Shaping a nanobody against a bacterial IclR-type helix-turn-helix protein

The site on this bacterial HTH iclR-type domain-containing protein posed a problem of mixed chemistry. Its largely helical surface placed serines and glutamines beside leucines, aromatic rings and charged groups, so a binder had to cover greasy patches without leaving buried polar atoms short of partners.

The target sequence was: MTFPHEPYAVAQLAMSQLKSAIYLLLKDAKSVGMKNSEIGRALGIYTGHVEHEGHISRTLLSIMEAEGVVEQNKETKLWSLKKI

The starting nanobody (VHH) was: QVQLVESGGGLVQPGGSLRLSCAASGFTSDEYTINWVRQPPGKGLEWVSGIIWDGIFRTYADSVEGRFTIIRDNDKKMVYLQMTSLKTEDTAVYYCAKDSLILRGGRVIITPMESEGQGTQVTVSS

The two are predicted to dock like this:
Amino acid sequence: MTFPHEPYAVAQLAMSQLKSAIYLLLKDAKSVGMKNSEIGRALGIYTGHVEHEGHISRTLLSIMEAEGVVEQNKETKLWSLKKI
Amino acid sequence: QVQLVESGGGLVQPGGSLRLSCAASGFTSDEYTINWVRQPPGKGLEWVSGIIWDGIFRTYADSVEGRFTIIRDNDKKMVYLQMTSLKTEDTAVYYCAKDSLILRGGRVIITPMESEGQGTQVTVSS
């Protein structure tokens, strides 16, 4: 059985997989955390317009922060899993 | 090597609840995401929910968020889908499927999603 081809369903799964990948990177980084650019580069999504290469991962992190999954240290700018 | 068997489907009325089970055999808990996908009558497969091997991080399709809960018990090698507030649109054959989330050399690799089970029928009808 192969996964569905309907574009909306593909997009829903793709978002889930990207969030899962960020979760795993941060789980591995533990309390140290990661910079947005490090996350973007590790996933191969640090790309696009010059000076804005980190916007994909930044947007995903913002969504996951609103969902209560991740948090950012305001002094270091490092992202980590929210402790709960 | 990993085999997934679905069960727990049935006939329910709108607004009802049902819990689906996914029994894994040959399964190690390492690096597998388990997903629920469904096939409504006469339509293609659509992804419903996923849970990472640690049982903590969970994701849901927009259409089921707030109504369905995915649960993983690695000791019993089971994944469940607790469904509430069921709608006629939830009528489908439900499958559990695996993909691998592998961290290698600082990179995350996701393999294609696979399922070999027969699925379990959920029918939501007045």
């Amino acid at each position: 059985m192969t996964f569905p081809h309907e574009p909306y369903a593909v997009a829903q799964l793709a978002m889930s997989q990207l969030k899962s990948a960020i979760y795993l990177l941060l789980k591995d980084a533990k309390s140290v955390g990661m910079k947005n650019s490090e996350i973007g580069r590790a996933l191969g999504i640090y790309t696009g317009h010059v000076e804005h290469e980190g916007h994909i991962s930044r947007t995903l992190l913002s969504i996951m922060e609103a969902e209560g999954v991740v948090e950012q240290n305001k002094e270091t700018k490092l992202w980590s899993l929210k402790k709960i | 090597q990993v085999q997934l068997v679905e069960s727990g489907g049935g006939l329910v009325q709108p607004g009802g609840s049902l819990r689906l089970s996914c029994a894994a055999s040959g399964f190690t808990s390492d690096e597998y995401t388990i997903n629920w996908v469904r096939q409504p009558p006469g339509k293609g497969l659509e992804w419903v929910s996923g849970i990472i091997w640690d049982g903590i991080f969970r994701t849901y399709a927009d259409s089921v968020e707030g109504r369905f809960t995915i649960i993983r018990d690695n000791d019993k090698k089971m994944v469940y889908l607790q469904m509430t507030s069921l709608k006629t649109e939830d009528t489908a054959v439900y499958y559990c499927a695996k993909d691998s989330l592998i961290l290698r050399g600082g990179r995350v690799i996701i393999t294609p999603m696979e399922s070999e089970g027969q699925g379990t029928q959920v029918t939501v009808s007045s």

All structures and effects on binding here were computed, not measured, and reflect a predictive model's judgement of each interface. Numbering is sequential along each chain and follows no antibody scheme. Every swap was in the binder, and each step was built on and compared with the current lead, the best design up to that point.

Step 1 combined p.Ile56Leu, p.Leu101Ile and p.Met113Leu. Ile56 had grazed target Tyr23, Leu101 had rested on target Ser20 and Leu24, and Met113 on target Phe3 and Leu13. Predicted affinity increased, and this became the current lead. The replacements kept those contacts, and Ile101 added target Ala21. Nearby, binder Leu103 reached target Leu25, and binder Val108 formed a backbone-to-backbone hydrogen bond with target Ala42. The swaps together may have seated this long binder loop better.

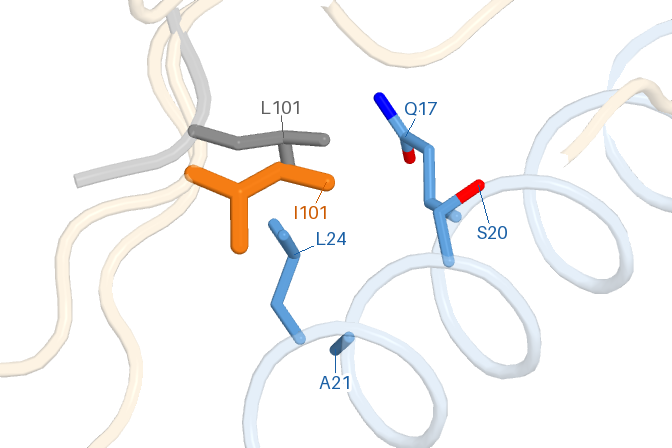
The p.Leu101Ile swap, old side chain in gray and new in orange, with target Gln17, Ser20, Ala21 and Leu24 in blue. The close-ups each come from a single predicted structure, whose polar contacts are dashed; the discussion ignores those that don't recur across predictions.

Step 2 introduced p.Ile52Asn, p.Gly106Val and p.Val108Leu. Ile52 had lain against target Ser20, Tyr23 and Leu24, and Gly106 had brushed target Ala42. Val108 had touched target Leu25 and Leu43 besides making its backbone bond. The variant was far less likely to bind, by the model, and could not be placed reliably. A polar amide on a greasy patch or crowding in the loop could have been responsible.

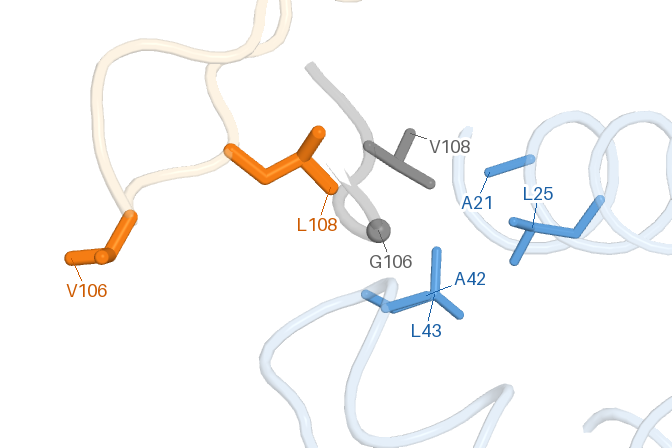
The p.Val108Leu and p.Gly106Val swaps, overlaid on the earlier design's pose, near target Ala21, Leu25, Ala42 and Leu43.

Step 3 paired p.Thr33Arg with p.Leu56Gly. Thr33 had made no lasting contact, and Leu56 had only skimmed target Tyr23. The pair outperformed in silico and was carried forward. Arg33 hydrogen-bonded to target Ser16 and Ser20 and lay along Ser16 and Gln17, while binder Trp53 left target Leu24. Arginine's length probably brought hydrogen-bond donors to hydroxyls that threonine could not reach, although the glycine's share was not separated out.

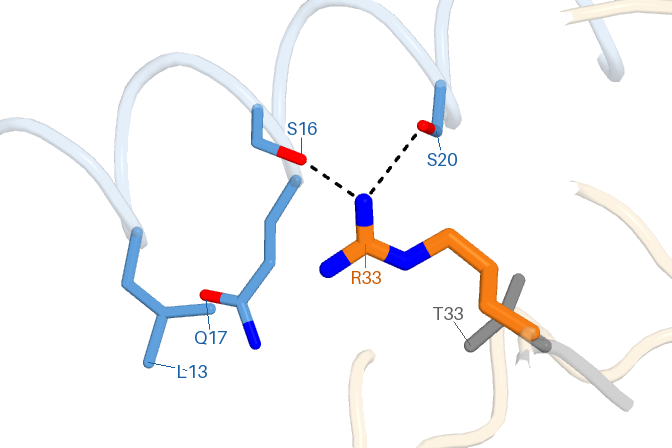
The p.Thr33Arg swap beside target Leu13, Ser16, Gln17 and Ser20.

Step 4 made p.Ile52Leu, p.Gly56Asn and p.Phe57Arg. Ile52 had covered target Ser20, Tyr23 and Leu24, Gly56 had grazed Tyr23, and Phe57 had nestled among target Lys19, Ser20, Tyr23, Met64 and Val69. Predicted affinity decreased sharply. Arg57 kept target Tyr23 and formed a salt bridge with target Glu67, but lost the ring's other packing and sat near the like charge of Lys19. Leu52 lost target Ser20. The new ion pair seemed poor compensation for a well-surrounded aromatic ring.

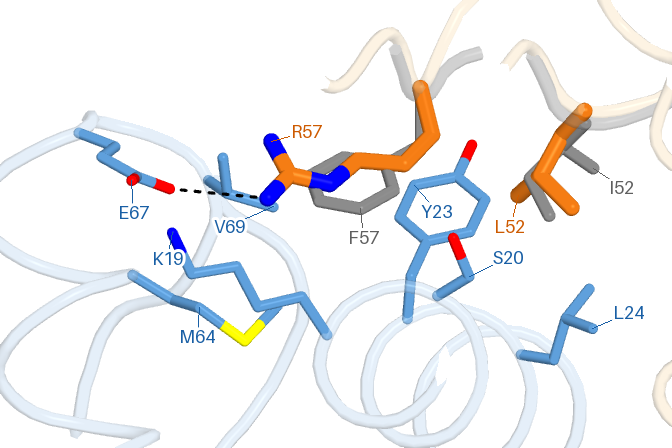
The p.Phe57Arg and p.Ile52Leu swaps among target Lys19, Tyr23, Leu24, Met64, Glu67 and Val69.

Step 5 brought together p.Phe57Arg, p.Asp99Asn and p.Arg107Lys. Phe57 had occupied its niche by target Tyr23, Asp99 had hydrogen-bonded to target Gln17, and Arg107 had brushed target Ala42. This was a much poorer predicted binder, with no dependable model of the complex. Removal of the ring, shared with step 4, was a plausible cause, though neutralizing Asp99 may have added to it.

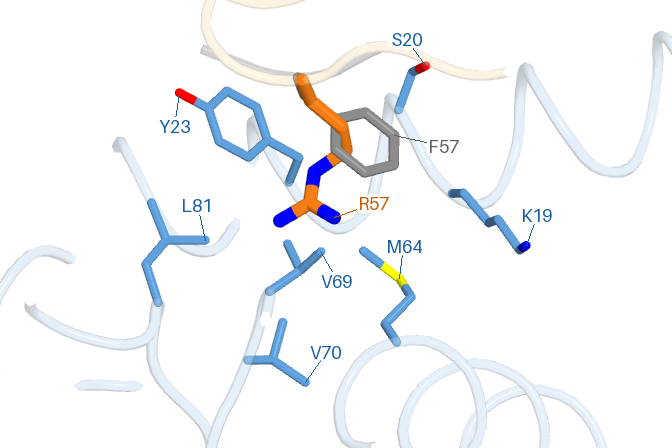
The p.Phe57Arg swap, superimposed on the earlier design's pose, with target Lys19, Ser20, Tyr23, Met64 and Val69.

Step 6 tried p.Arg33Ile and p.Gly56Asp. Arg33 had linked target Ser16 and Ser20, while Gly56 had sat at the edge of target Tyr23. The swaps were expected to hurt badly. Ile33 scarcely reached Ser20, and Asp56 stayed peripheral. Binder Asp54 lost its hydrogen bond to target Tyr23, and binder Ile101 left target Ala21. New contacts with target Met1, Phe3 and Tyr8 apparently could not replace the missing polar bonds.

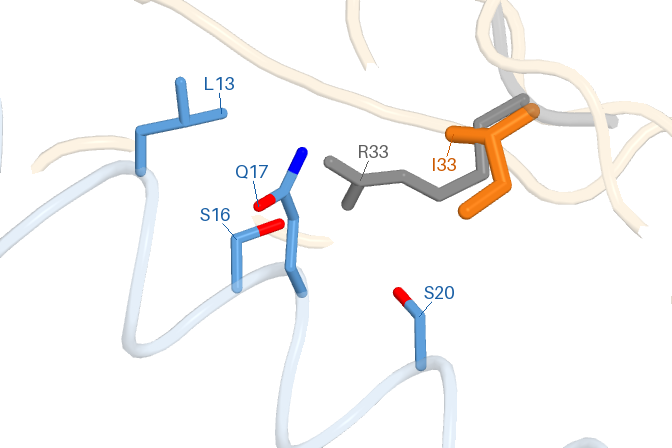
The p.Arg33Ile swap facing target Leu13, Ser16, Gln17 and Ser20.

Step 7 joined p.Ser100Lys to p.Ile101Leu. Ser100 had no regular partner, and Ile101 had rested on target Ser20, Ala21 and Leu24. The variant underperformed in silico. Lys100 also found no partner and Leu101 met the same residues, so their own contacts did not explain the drop. Binder Trp53 replaced Ile52 on target Leu24, and binder Val108 lost packing against target Ala42, perhaps reflecting a subtle shift in seating.

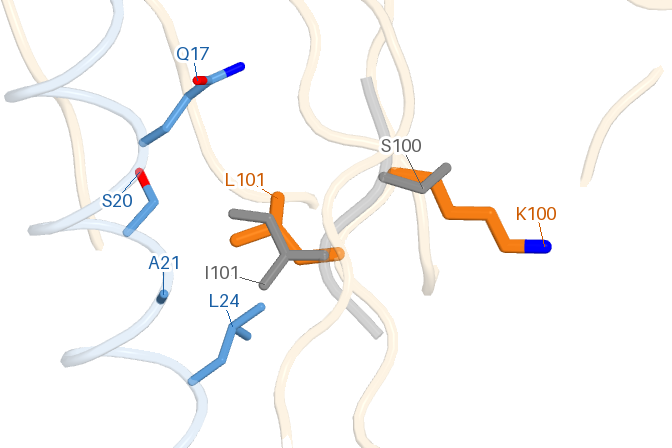
The p.Ile101Leu and p.Ser100Lys swaps with target Gln17, Ser20, Ala21 and Leu24.

Step 8 comprised p.Ile52Tyr, p.Asp99Val, p.Ile101Trp and p.Arg107Ile. Both isoleucines had touched target Ser20 and Leu24, Asp99 had bonded to target Gln17, and Arg107 had skimmed target Ala42. By the model, binding became far less likely, and no trustworthy arrangement emerged. Two large rings may have overcrowded the same stretch of helix, while valine's side chain offered no hydrogen bond.

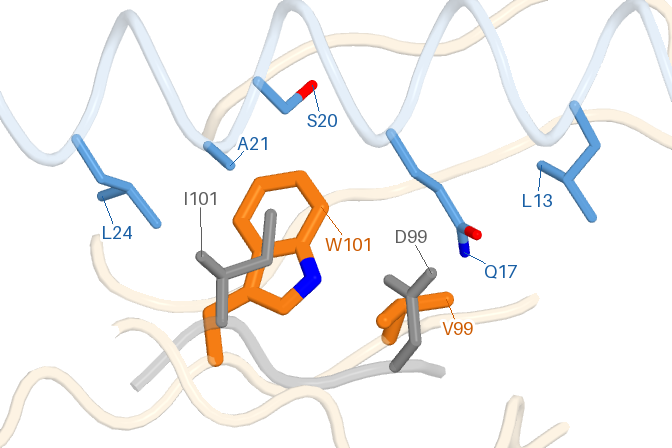
The p.Ile101Trp and p.Asp99Val swaps with target Leu13, Gln17, Ser20, Ala21 and Leu24.

Step 9 applied p.Gly56Leu, p.Ile101Leu and p.Leu113Asn. Gly56 had grazed target Tyr23, Ile101 had covered target Ser20, Ala21 and Leu24, and Leu113 had leaned on target Leu13. Predicted affinity decreased steeply. Leu56 stayed marginal, Leu101 lost Ala21, and Asn113 touched target Phe3 instead of Leu13. Other losses included the backbone bond from binder Val108 to target Ala42. An amide among hydrophobic neighbors was a reasonable suspect, possibly compounded by the swap at 101.

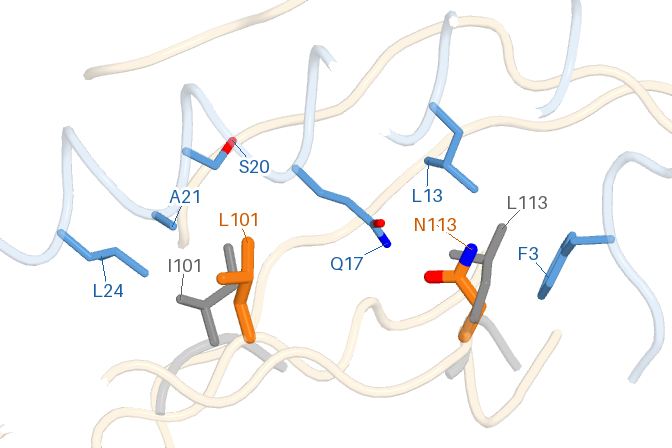
The p.Ile101Leu and p.Leu113Asn swaps near target Phe3, Leu13, Ser20, Ala21 and Leu24.

Step 10 paired p.Arg33Ile with p.Gly56Glu. Arg33 had bonded to target Ser16 and Ser20, and Gly56 had lightly touched target Tyr23. The design underperformed heavily in silico. Both new residues made only glancing contact, and binder Trp53 regained target Leu24. As in step 6, the lost serine bonds offered the simplest reading, but both variants also carried an acid at 56.

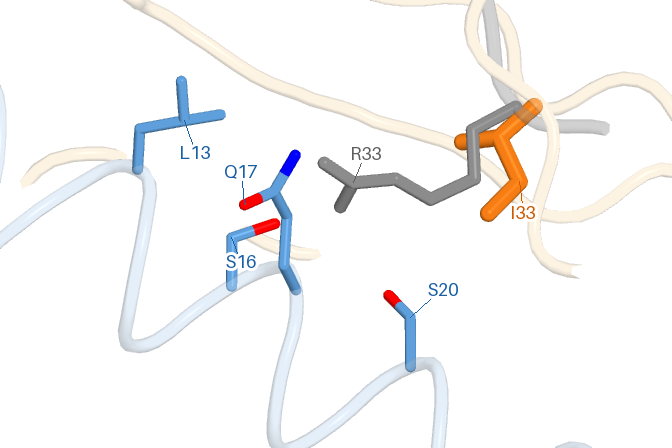
Target Leu13, Ser16, Gln17 and Ser20 around the p.Arg33Ile swap.

Step 11 made p.Ile52Ser and p.Asp99Trp. Ile52 had sat against target Ser20, Tyr23 and Leu24, and Asp99 had hydrogen-bonded to target Gln17. The result was a far poorer predicted binder. Ser52 merely brushed Tyr23, and Trp99 pressed on Gln17 and Ser20 without the bond. Binder Arg33 lost its bond to target Ser16, as did binder Asp62 to target Gln12. The indole probably disturbed the arginine, while serine left hydrophobic surface uncovered.

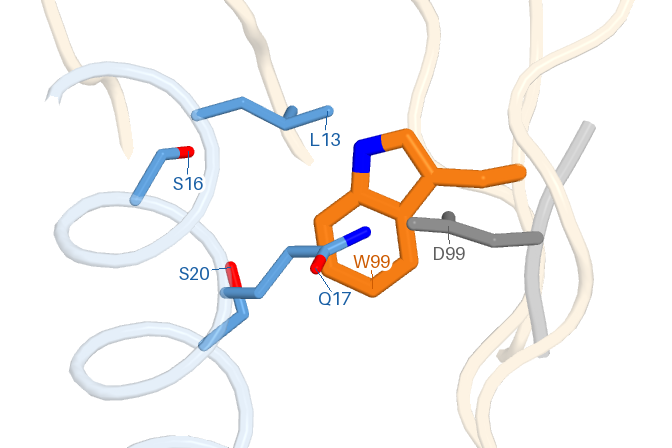
The p.Asp99Trp swap alongside target Leu13, Ser16, Gln17 and Ser20.

Step 12 combined p.Arg33Ile, p.Ile52Phe and p.Gly56Asp. Arg33 had engaged target Ser16, Gln17 and Ser20, Ile52 had met target Ser20, Tyr23 and Leu24, and Gly56 had skirted Tyr23. The combination was expected to hurt greatly. Phe52 kept its predecessor's partners and Asp56 remained marginal, but Ile33 made no serine bonds and binder Val108 came away from target Ala42. Packing at 52 seemed unable to offset those losses.

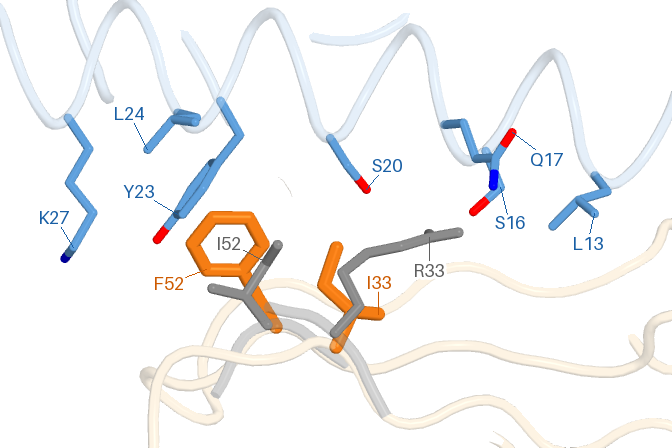
The p.Ile52Phe and p.Arg33Ile swaps with target Ser16, Gln17, Ser20, Tyr23 and Leu24.

Step 13 introduced p.Arg33Ile, p.Ile110Val, p.Thr111Leu and p.Glu114Asp. Arg33 had held the target serines, Ile110 had rested on target Gln17, Thr111 had grazed it, and Glu114 had no stable partner. Predicted affinity decreased by a wide margin. Ile33 hardly touched target Ser20, and the other replacements made no consistent contact. Binder Ile101 lost target Ser20 and Ala21, and binder Val108 lost its backbone bond. With position 56 unchanged, this strengthened the case for Arg33, though the loosened loop could also have mattered.

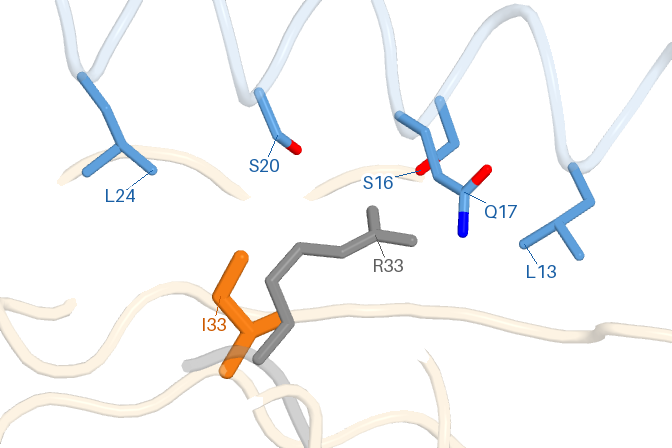
The p.Arg33Ile swap shown with target Leu13, Ser16, Gln17 and Ser20.

Step 14 comprised p.Ile52Val, p.Trp53Ala, p.Ser100Lys and p.Arg104Ser. Only Ile52 had made persistent contact, with target Ser20, Tyr23 and Leu24. The variant was a better predicted binder and became the current lead. Val52 kept Ser20 and Tyr23 but not Leu24, and the others still had no regular partners. The contacts did not account for the gain. Lys100 had now appeared in both a gain and a loss, leaving its effect unclear.

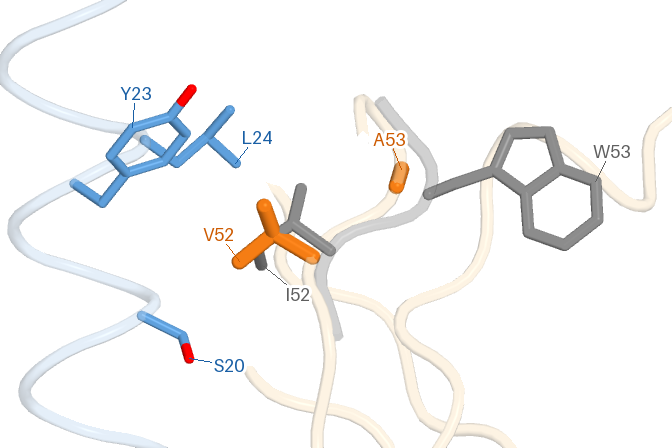
The p.Ile52Val and p.Trp53Ala swaps beside target Ser20, Tyr23 and Leu24.

Step 15 tried p.Asp54Leu, p.Thr59Tyr and p.Arg107Glu. Asp54 had made a hydrogen bond to target Tyr23 and a salt bridge with target Lys27. Thr59 had bonded to target Ser16, and Arg107 had brushed target Arg41 and Ala42. The design was much less likely to bind, by the model, which found no convincing placement. Leucine could supply neither of aspartate's polar interactions, and tyrosine may have been too bulky at 59.

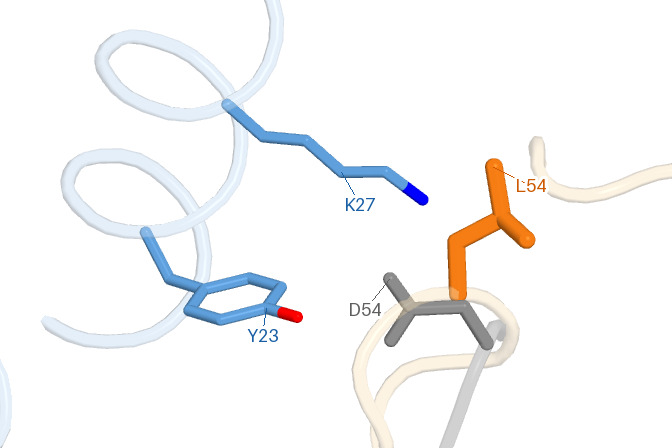
The p.Asp54Leu swap, mapped onto the earlier design's pose, with target Tyr23 and Lys27.

Step 16 applied p.Arg33Thr, p.Val52Phe, p.Gly56Glu and p.Leu113Phe. Arg33 had bonded to the target serines, Val52 had touched target Ser20 and Tyr23, Gly56 had skimmed Tyr23, and Leu113 had met target Phe3 and Leu13. The variant underperformed severely in silico. Thr33 had no lasting contact, Phe52 traded Ser20 for target Leu24, Glu56 stayed peripheral, and Phe113 kept the same partners. Hydrogen bonds to target Gln17 and Ala42 also vanished, suggesting that aromatic bulk could not stand in for the polar network.

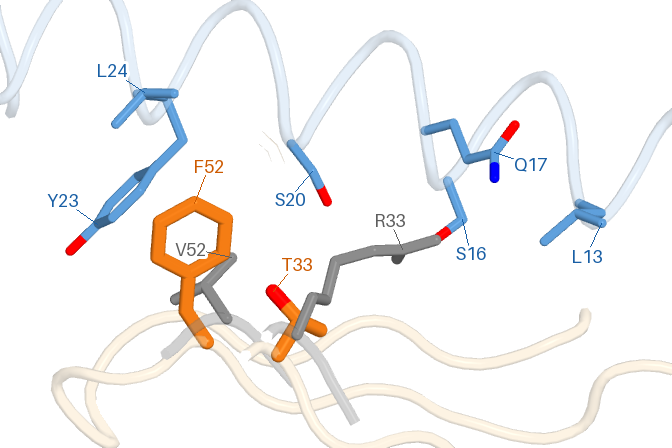
The p.Val52Phe and p.Arg33Thr swaps near target Ser16, Gln17, Ser20, Tyr23 and Leu24.

Step 17 paired p.Arg33Ala with p.Asp54Gly. Arg33 had engaged target Ser16, Gln17 and Ser20, and Asp54 had held target Tyr23 and Lys27. Predicted affinity decreased greatly. Neither small replacement kept a steady contact and nothing else shifted, so the loss probably came directly from the deleted interactions, in unknown proportions.

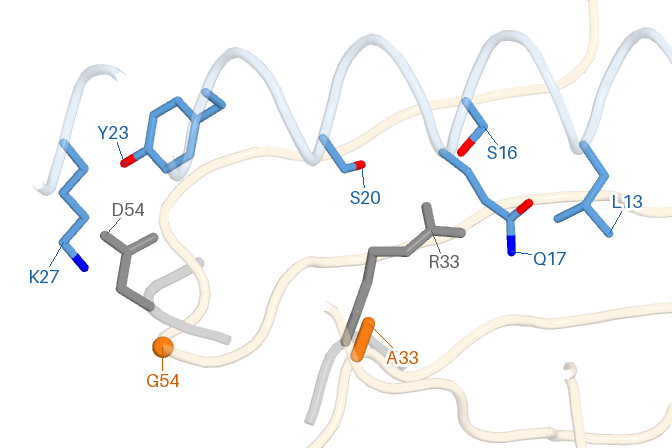
The p.Arg33Ala and p.Asp54Gly swaps with target Ser16, Gln17, Ser20, Tyr23 and Lys27.

The best design overall came from step 14 and was a far better predicted binder than the start. Relative to that start, it carried p.Thr33Arg, p.Ile52Val, p.Trp53Ala, p.Ile56Gly, p.Ser100Lys, p.Leu101Ile, p.Arg104Ser and p.Met113Leu, and its interface was modelled with confidence.

Its sequence was: QVQLVESGGGLVQPGGSLRLSCAASGFTSDEYRINWVRQPPGKGLEWVSGIVADGGFRTYADSVEGRFTIIRDNDKKMVYLQMTSLKTEDTAVYYCAKDKIILSGGRVIITPLESEGQGTQVTVSS

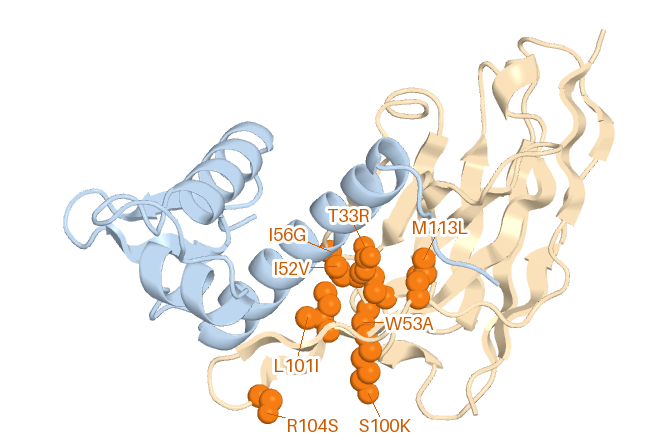
The whole final complex, target in pale blue and binder in pale orange, with side chains that differ from the start as orange spheres.

The predictions favored a binder that met the target's polar groups with matching partners. That meant a long donor, Arg33, for target Ser16 and Ser20, an acid at 54 for target Tyr23 and Lys27, and compact hydrogen-bonding residues at 59 and 99 for target Ser16 and Gln17.

Around these, they favored fitted hydrophobic groups: phenylalanine at 57 between target Tyr23, Met64 and Val69, valine or isoleucine at 52, isoleucine at 101, and leucine at 113 against target Phe3 and Leu13. Binder Val108 held the long loop against the backbone of target Ala42. Binder Trp47, Asp62 and Leu103 also lined the interface but were never varied, while positions 53, 56, 100 and 104 offered little direct contact.

The predictions disfavored shortening Arg33, removing the acids at 54 and 99, placing charged or polar groups at 52, 57 or 113, and putting large rings at 52, 59, 99 or 101. Because every step changed several residues, these preferences remained inferences from combined swaps.